SarR is a helix-turn-helix transcriptional regulator from bacteria, and here it is the target of a 72-residue minibinder.

Target sequence: MSKINDINDLVNATFQVKKFFRDTKKKFNLNYEEIYILNHILRSESNEISSKEIAKCSEFKPYYLTKALQKLKDLKLLSKKRSLQDERTVIVYVTDTQKANIQKLISELEEYIKN

Starting binder: YNEAVAQWILDVIDYAEQGRGVSRATLRRALRALDALGEQLDEDDDDDDDGQRFNREDYRFLRRILLRLLAQ

Modelled complex:
Amino acid sequence: MSKINDINDLVNATFQVKKFFRDTKKKFNLNYEEIYILNHILRSESNEISSKEIAKCSEFKPYYLTKALQKLKDLKLLSKKRSLQDERTVIVYVTDTQKANIQKLISELEEYIKN
Amino acid sequence: YNEAVAQWILDVIDYAEQGRGVSRATLRRALRALDALGEQLDEDDDDDDDGQRFNREDYRFLRRILLRLLAQ
Repeated sequence: MSKINDINDLVNATFQVKKFFRDTKKKFNLNYEEIYILNHILRSESNEISSKEIAKCSEFKPYYLTKALQKLKDLKLLSKKRSLQDERTVIVYVTDTQKANIQKLISELEEYIKN
Repeated sequence: YNEAVAQWILDVIDYAEQGRGVSRATLRRALRALDALGEQLDEDDDDDDDGQRFNREDYRFLRRILLRLLAQ
């Protein structure tokens, strides 16, 4: 990514980001929140992540976080369970197969960065 | 408030998918609440509004899931 030194750089970078999400939404039917969560899972060393951790890191409002998690579960890319200690806390977890599928999907999405 | 109702609908869906004893009456109430939210949307209400509001894509997504749960 080029350095952002002035308004022209900022506008051009913003256009590239908007184009990426528009194109990937069209191709994969995934939005920013969903891609964020998939990337966060892939970067995590653990196969379990609390929804509270995702909310804190992302600053997503609760509705958008819950919606994104439900869609990713519906696509079978991740699973959800309630915490044994606090049933209000949702735990996102992935199998090794699901994590491999996420890696493959992220790799496909990354091909759109250089367009 | 639309986001609070939509959040409740998502919670109902989550409990139903976990097998946590969500009644069919509760699922029907969620569907009615969802359809009421949908009636507030215009036919061209934007999918491009930054995704920061309950929109027609959200409505279709939640409705599909609720109908699937009711068909079980």

The site centres on a helical stretch of SarR that carries Y63, Y64, T66, K67, Q70, K71, K73 and D74. It extends to the strand residues K80, K81, R82 and V90, and also takes in K25 and N29. The binder faces it with helices 1 and 3 and with loop residues.

All structures and outcomes here are computed predictions, not measurements. Each trial makes its substitutions in the best design so far and is compared with that design.

## Trial 1: L10Y/Q18L

What happens when binder helix 1 takes L10Y/Q18L?

Result: The design ranks higher, and both substitutions are kept. Y10 lies against the target's Y63, T66, K67 and Q70, as leucine did, but with a larger side chain. Q18 only grazed the target's R82, whereas L18 packs against K80. Elsewhere, binder D14 loses its salt bridge to R82. Fuller packing may explain the gain, though neither substitution can be credited alone.

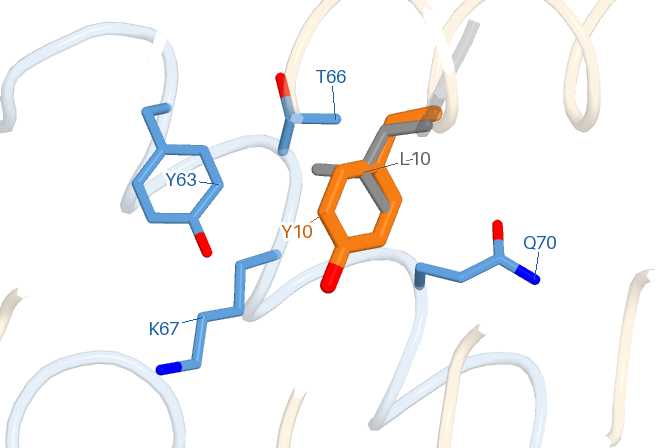
L10Y beside the target's Y63, T66, K67 and Q70, with the old side chain gray, the new one orange and target residues blue. The close-ups each come from a single predicted structure, whose polar contacts are dashed; some don't hold up in repeat predictions, and the text doesn't count them.

## Trial 2: Y1W

Does Y1W, at the binder's N-terminus, make a difference?

Result: Predicted affinity is higher, so W1 stays. The tyrosine had no stable contact, but tryptophan rests against the target's Y63. Its larger ring system probably reaches a surface that tyrosine misses, outweighing the hydrogen bond lost between binder E3 and target Y64.

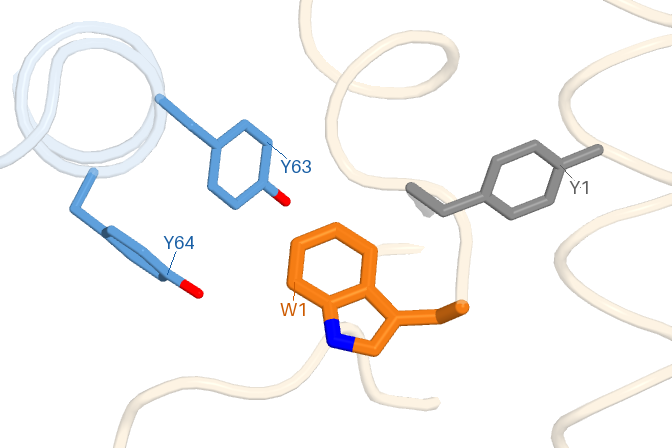
Y1W near the target's Y63 and Y64, with the old binder overlaid on the new pose.

## Trial 3: D14E/Y15R/Q52E

How does the binder fare with D14E/Y15R in helix 1 and Q52E in a loop?

Result: It ranks higher, and all three are carried forward. E14 keeps the salt bridge to the target's K80 with a longer side chain. R15 gives up the tyrosine's packing on R82, and E52 keeps a backbone hydrogen bond to Y64 but stops packing against it. Binder L18 now also touches K81, and binder R20 settles against R82. The source of the gain cannot be singled out.

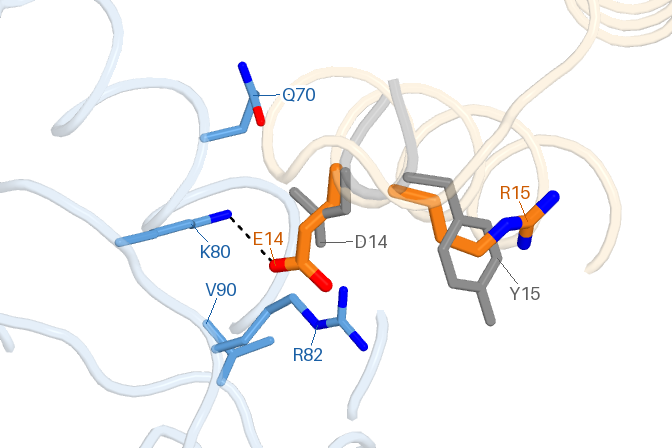
D14E and Y15R with the target's Q70, K80, R82 and V90.

## Trial 4: E57A

What does E57A in helix 3 do?

Result: The rank is about the same, and E57 is retained. Alanine loses the salt bridge to the target's K25 and makes no lasting contact in its place. That charge pair seems to contribute little, as is common where water competes for both partners.

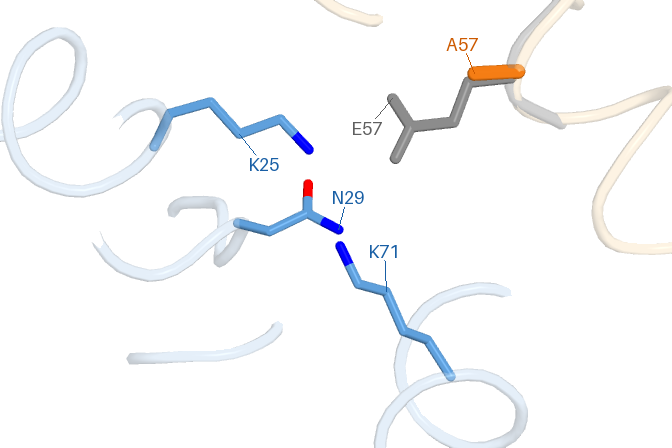
E57A with the target's K25, N29 and K71.

## Trial 5: E3D/E17D/R20A

What follows from shortening three binder side chains with E3D/E17D/R20A?

Result: Predicted affinity is much lower. D3 only brushes the target's Y63, where E3 packed against it. A20 loses the arginine's hydrogen bond to the backbone of target E87 and most of its contact with R82. D17 still reaches Q70 and K73 as E17 did. Thinner packing may be responsible, but the effects cannot be separated.

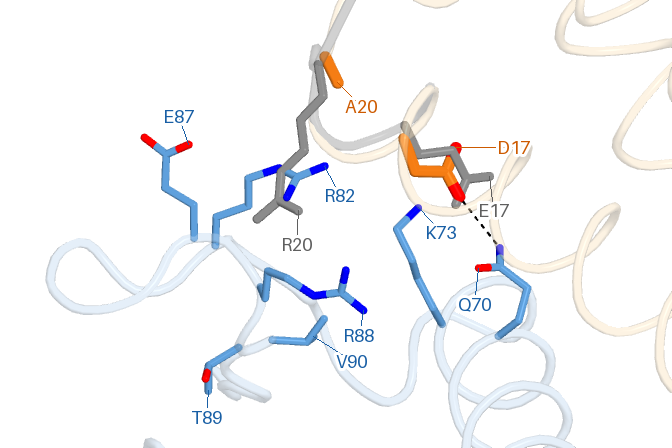
E17D and R20A with the target's Q70, K73, R82, E87 and V90.

## Trial 6: Y10N

How does Y10N in helix 1 compare?

Result: It ranks far lower. Asparagine forms a hydrogen bond to the backbone of the target's Y63 and still touches Y63 and T66, but no longer reaches K67 or Q70. Binder E3 and Q7 also stop packing on Y63. The new hydrogen bond apparently cannot make up for the surface that a large side chain covers.

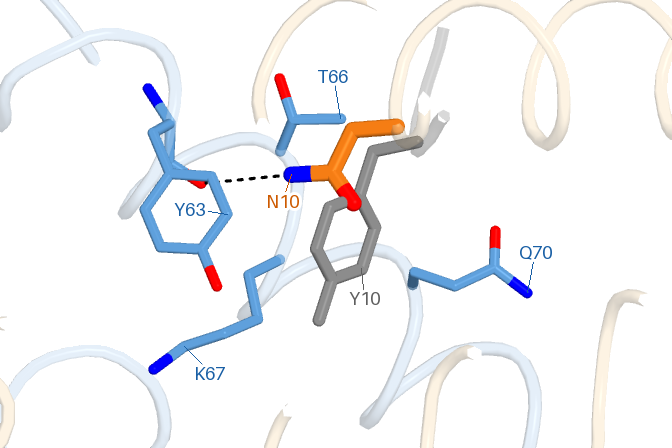
Y10N with the target's Y63, T66, K67 and Q70.

## Trial 7: R20E

What does reversing a charge with R20E, in the loop after helix 1, do?

Result: Predicted affinity rises, and E20 joins the best design so far. R20 packed against the target's R82 and hydrogen-bonded to the backbone of E87, but it held two positive charges close together. E20 trades those contacts for a salt bridge with R82. Turning repulsion into attraction is the likely benefit.

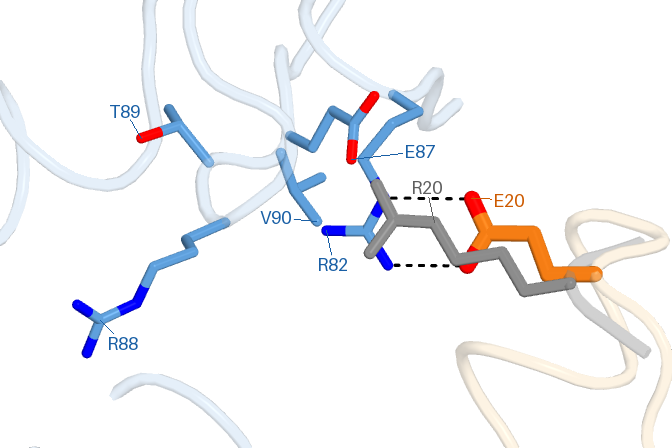
R20E with the target's R82, E87, R88, T89 and V90.

## Trial 8: E14Q/F61H/R64K

What is the effect of E14Q in helix 1 together with F61H/R64K in helix 3?

Result: This variant ranks lower. Q14 still packs on the target's K80 and V90, but a hydrogen bond replaces the salt bridge to K80. H61 keeps the phenylalanine's contacts and adds a hydrogen bond to target D74. K64 loses the arginine's salt bridge to D74, and binder R68 loses its own. The missing charge pairs plausibly matter, though none is tested alone.

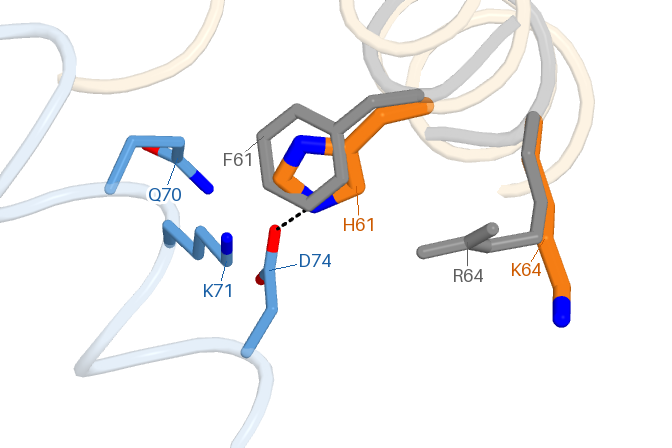
F61H and R64K with the target's Q70, K71 and D74.

## Trial 9: E52G/D58Y

How does E52G in the loop, paired with D58Y in helix 3, turn out?

Result: Predicted affinity falls sharply. G52 loses the backbone hydrogen bond to the target's Y64. Y58 packs on K67 and hydrogen-bonds to both K67 and E34, but forfeits the aspartate's salt bridge with K67. Either a more flexible loop or the lost charge pair could account for the drop.

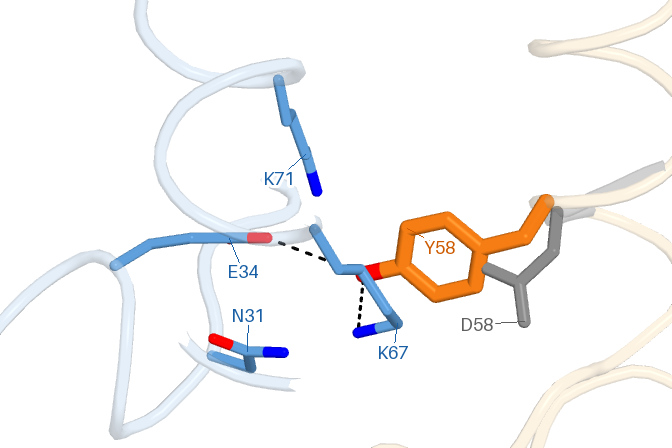
D58Y with the target's N31, E34, K67 and K71.

## Trial 10: E52V

What about E52V on its own?

Result: The rank hardly moves, so E52 remains. Valine makes the same backbone hydrogen bond to the target's Y64. A bond made through the main chain needs no particular side chain, which may be why the charge is dispensable.

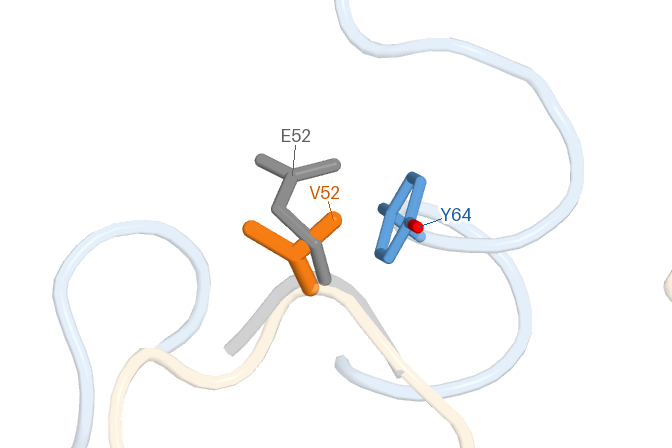
E52V beside the target's Y64.

## Trial 11: Y10F/E14D/E52Q

How do three conservative substitutions, Y10F/E14D/E52Q, fare together?

Result: The design ranks much lower. F10 touches the same target residues as tyrosine, and Q52 keeps the backbone bond to Y64. D14 holds the salt bridge to K80 but no longer packs on K80 or V90, and binder Q7 stops packing on Y63. The shorter acid or the missing hydroxyl could be the cause, although the contacts change little for so large a fall.

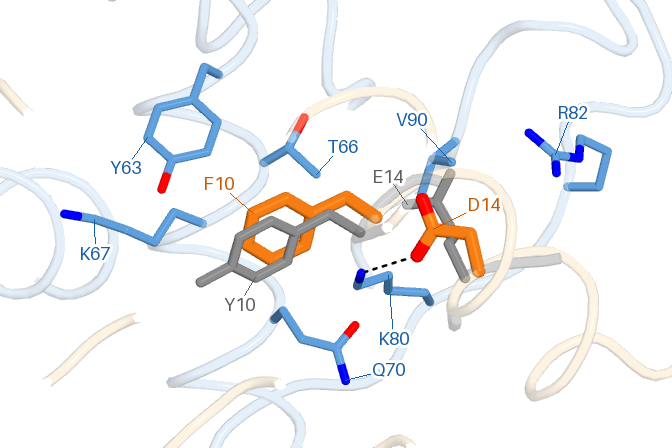
Y10F and E14D with the target's Y63, T66, K67, Q70, K80, R82 and V90.

## Trial 12: E17L

What happens with E17L in helix 1?

Result: Predicted affinity is far lower, and the binder cannot be placed with confidence. E17 hydrogen-bonded to the target's Q70, and both packed against K73 and formed a salt bridge with it. Leucine can supply bulk but neither polar interaction, which suggests that they help hold the binder in position.

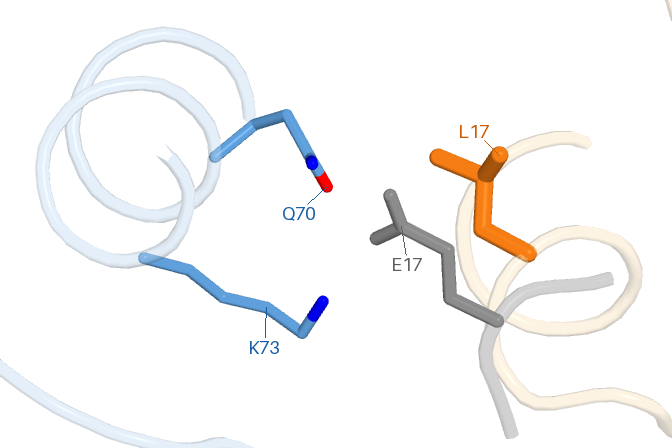
E17L with the target's Q70 and K73.

## Trial 13: E52Y

Does E52Y in the binder's loop change the picture?

Result: Predicted affinity is essentially unchanged, and the substitution is not kept. Y52 preserves the backbone hydrogen bond and adds packing against the target's E33 and Y64. Extra contact at this spot seems to bring no benefit.

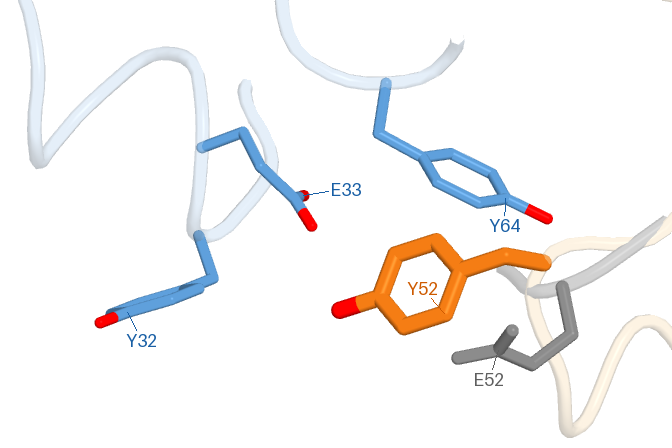
E52Y with the target's Y32, E33 and Y64.

## Trial 14: L18E/F61A

What comes of L18E in helix 1 combined with F61A in helix 3?

Result: The variant ranks far lower, with no reliable binding pose. L18 lay against the target's K80 and K81, and F61 against Q70, K71 and D74. Lysines offer long hydrocarbon stems as well as charged tips, so nonpolar side chains can suit them. Losing that packing is a likely cause, but either substitution might dominate.

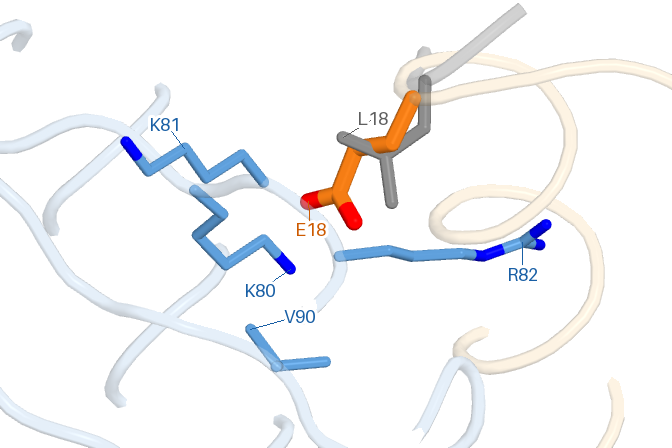
L18E with the target's K80, K81, R82 and V90.

## Trial 15: E17S/G51L/E52R

Where does E17S in helix 1, with G51L/E52R in the loop, leave the design?

Result: Its predicted affinity is much lower. S17 only skims the target's K73, losing both the salt bridge and the hydrogen bond to Q70. L51 loses the glycine's faint contact with Y64, while R52 keeps the backbone bond and packs on Y64. Trial 12 makes position 17 a suspect, though the loop substitutions may contribute.

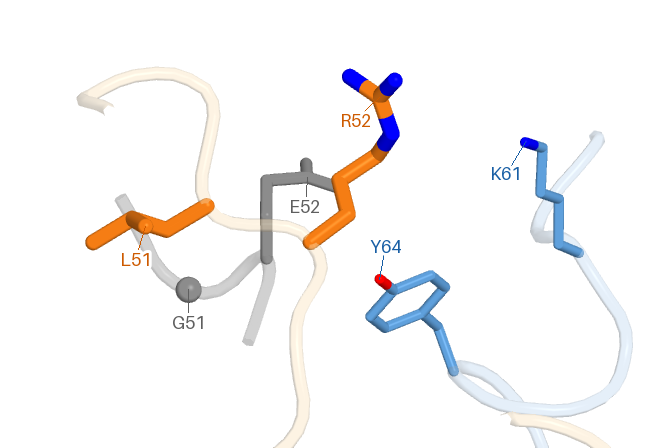
G51L and E52R with the target's K61 and Y64.

## Trial 16: W1Y

What does W1Y do in the present design?

Result: The design ranks lower. The packing against the target's Y63 disappears, and tyrosine finds no other steady partner. This mirrors trial 2 and supports the idea that tryptophan's reach is useful here.

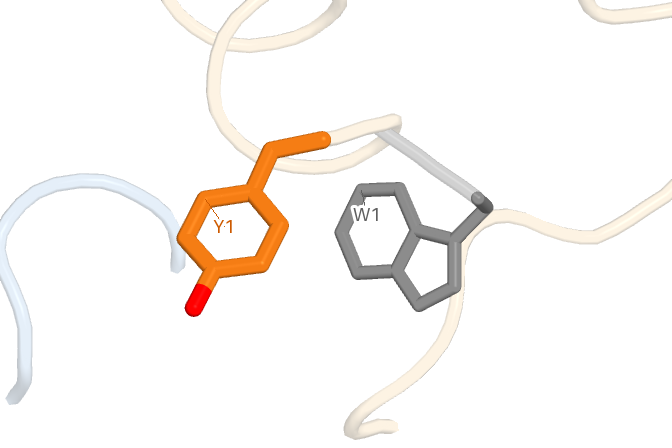
W1Y with the old binder overlaid on the new pose, and no target residue near enough to be drawn.

## Trial 17: Y10D

How does the binder respond to Y10D?

Result: Predicted affinity drops steeply, and the pose becomes uncertain. Aspartate is probably too short to cover the target's Y63, T66, K67 and Q70 as tyrosine did, and burying its charge would be costly. As with asparagine, a small polar side chain seems a poor match.

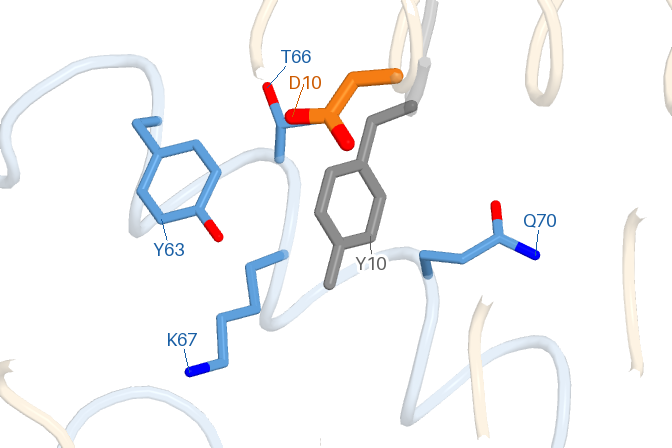
Y10D with the target's Y63, T66, K67 and Q70, the variant overlaid on the earlier design's pose.

## Trial 18: I13L

Does I13L, which exchanges one isomer for another in helix 1, matter?

Result: It ranks lower. Both side chains make only glancing contact with the target's Q70, so the contacts do not explain the difference.

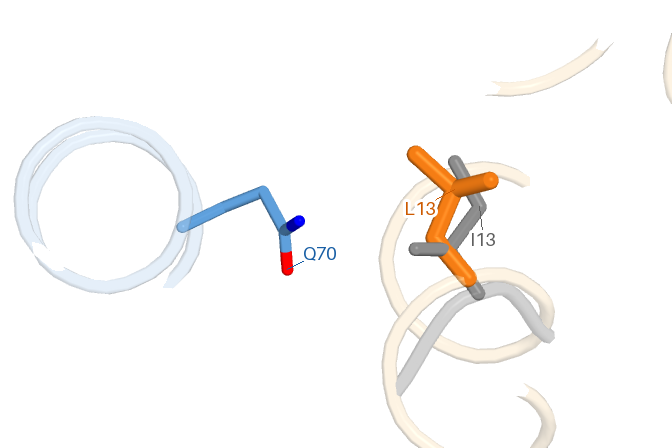
I13L beside the target's Q70.

## What SarR wants from a binder

The best design overall is the one from trial 7, which carries Y1W/L10Y/D14E/Y15R/Q18L/R20E/Q52E. It ranks far higher than the start, and its interface is predicted with confidence.

Final binder: WNEAVAQWIYDVIERAELGEGVSRATLRRALRALDALGEQLDEDDDDDDDGERFNREDYRFLRRILLRLLAQ

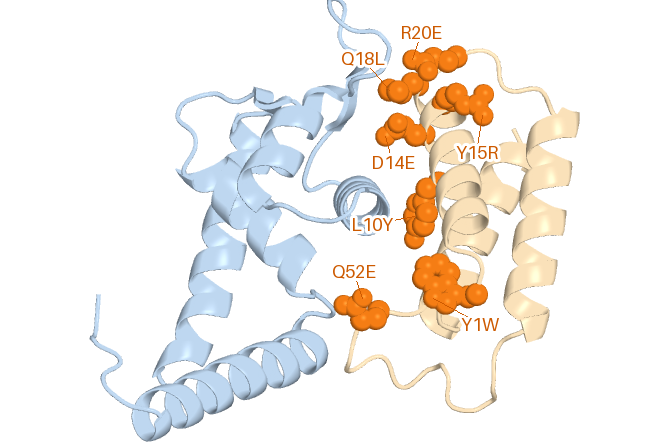
The final complex, with the target pale blue, the binder pale orange and side chains that differ from the start as orange spheres.

The predictions favor a large side chain at binder position 10, with tyrosine covering the target's Y63, T66, K67 and Q70, and tryptophan at position 1 against Y63. They also favor glutamates facing the target's positive charges, with E17 at K73 and Q70, and E20 at R82.

Combined substitutions give weaker support to binder E14 against the target's K80 and V90, nonpolar L18 on K80 and K81, and F61 on Q70 and K71. The same holds for binder D58 paired with target K67, and for binder R64, which pairs with target D74 alongside R68.

Binder position 52 works through its backbone and accepts glutamate, valine or tyrosine, while position 57 tolerates alanine. The predictions argue against small polar residues at position 10, leucine at 13 or 17, and a positive charge at 20 beside the target's R82.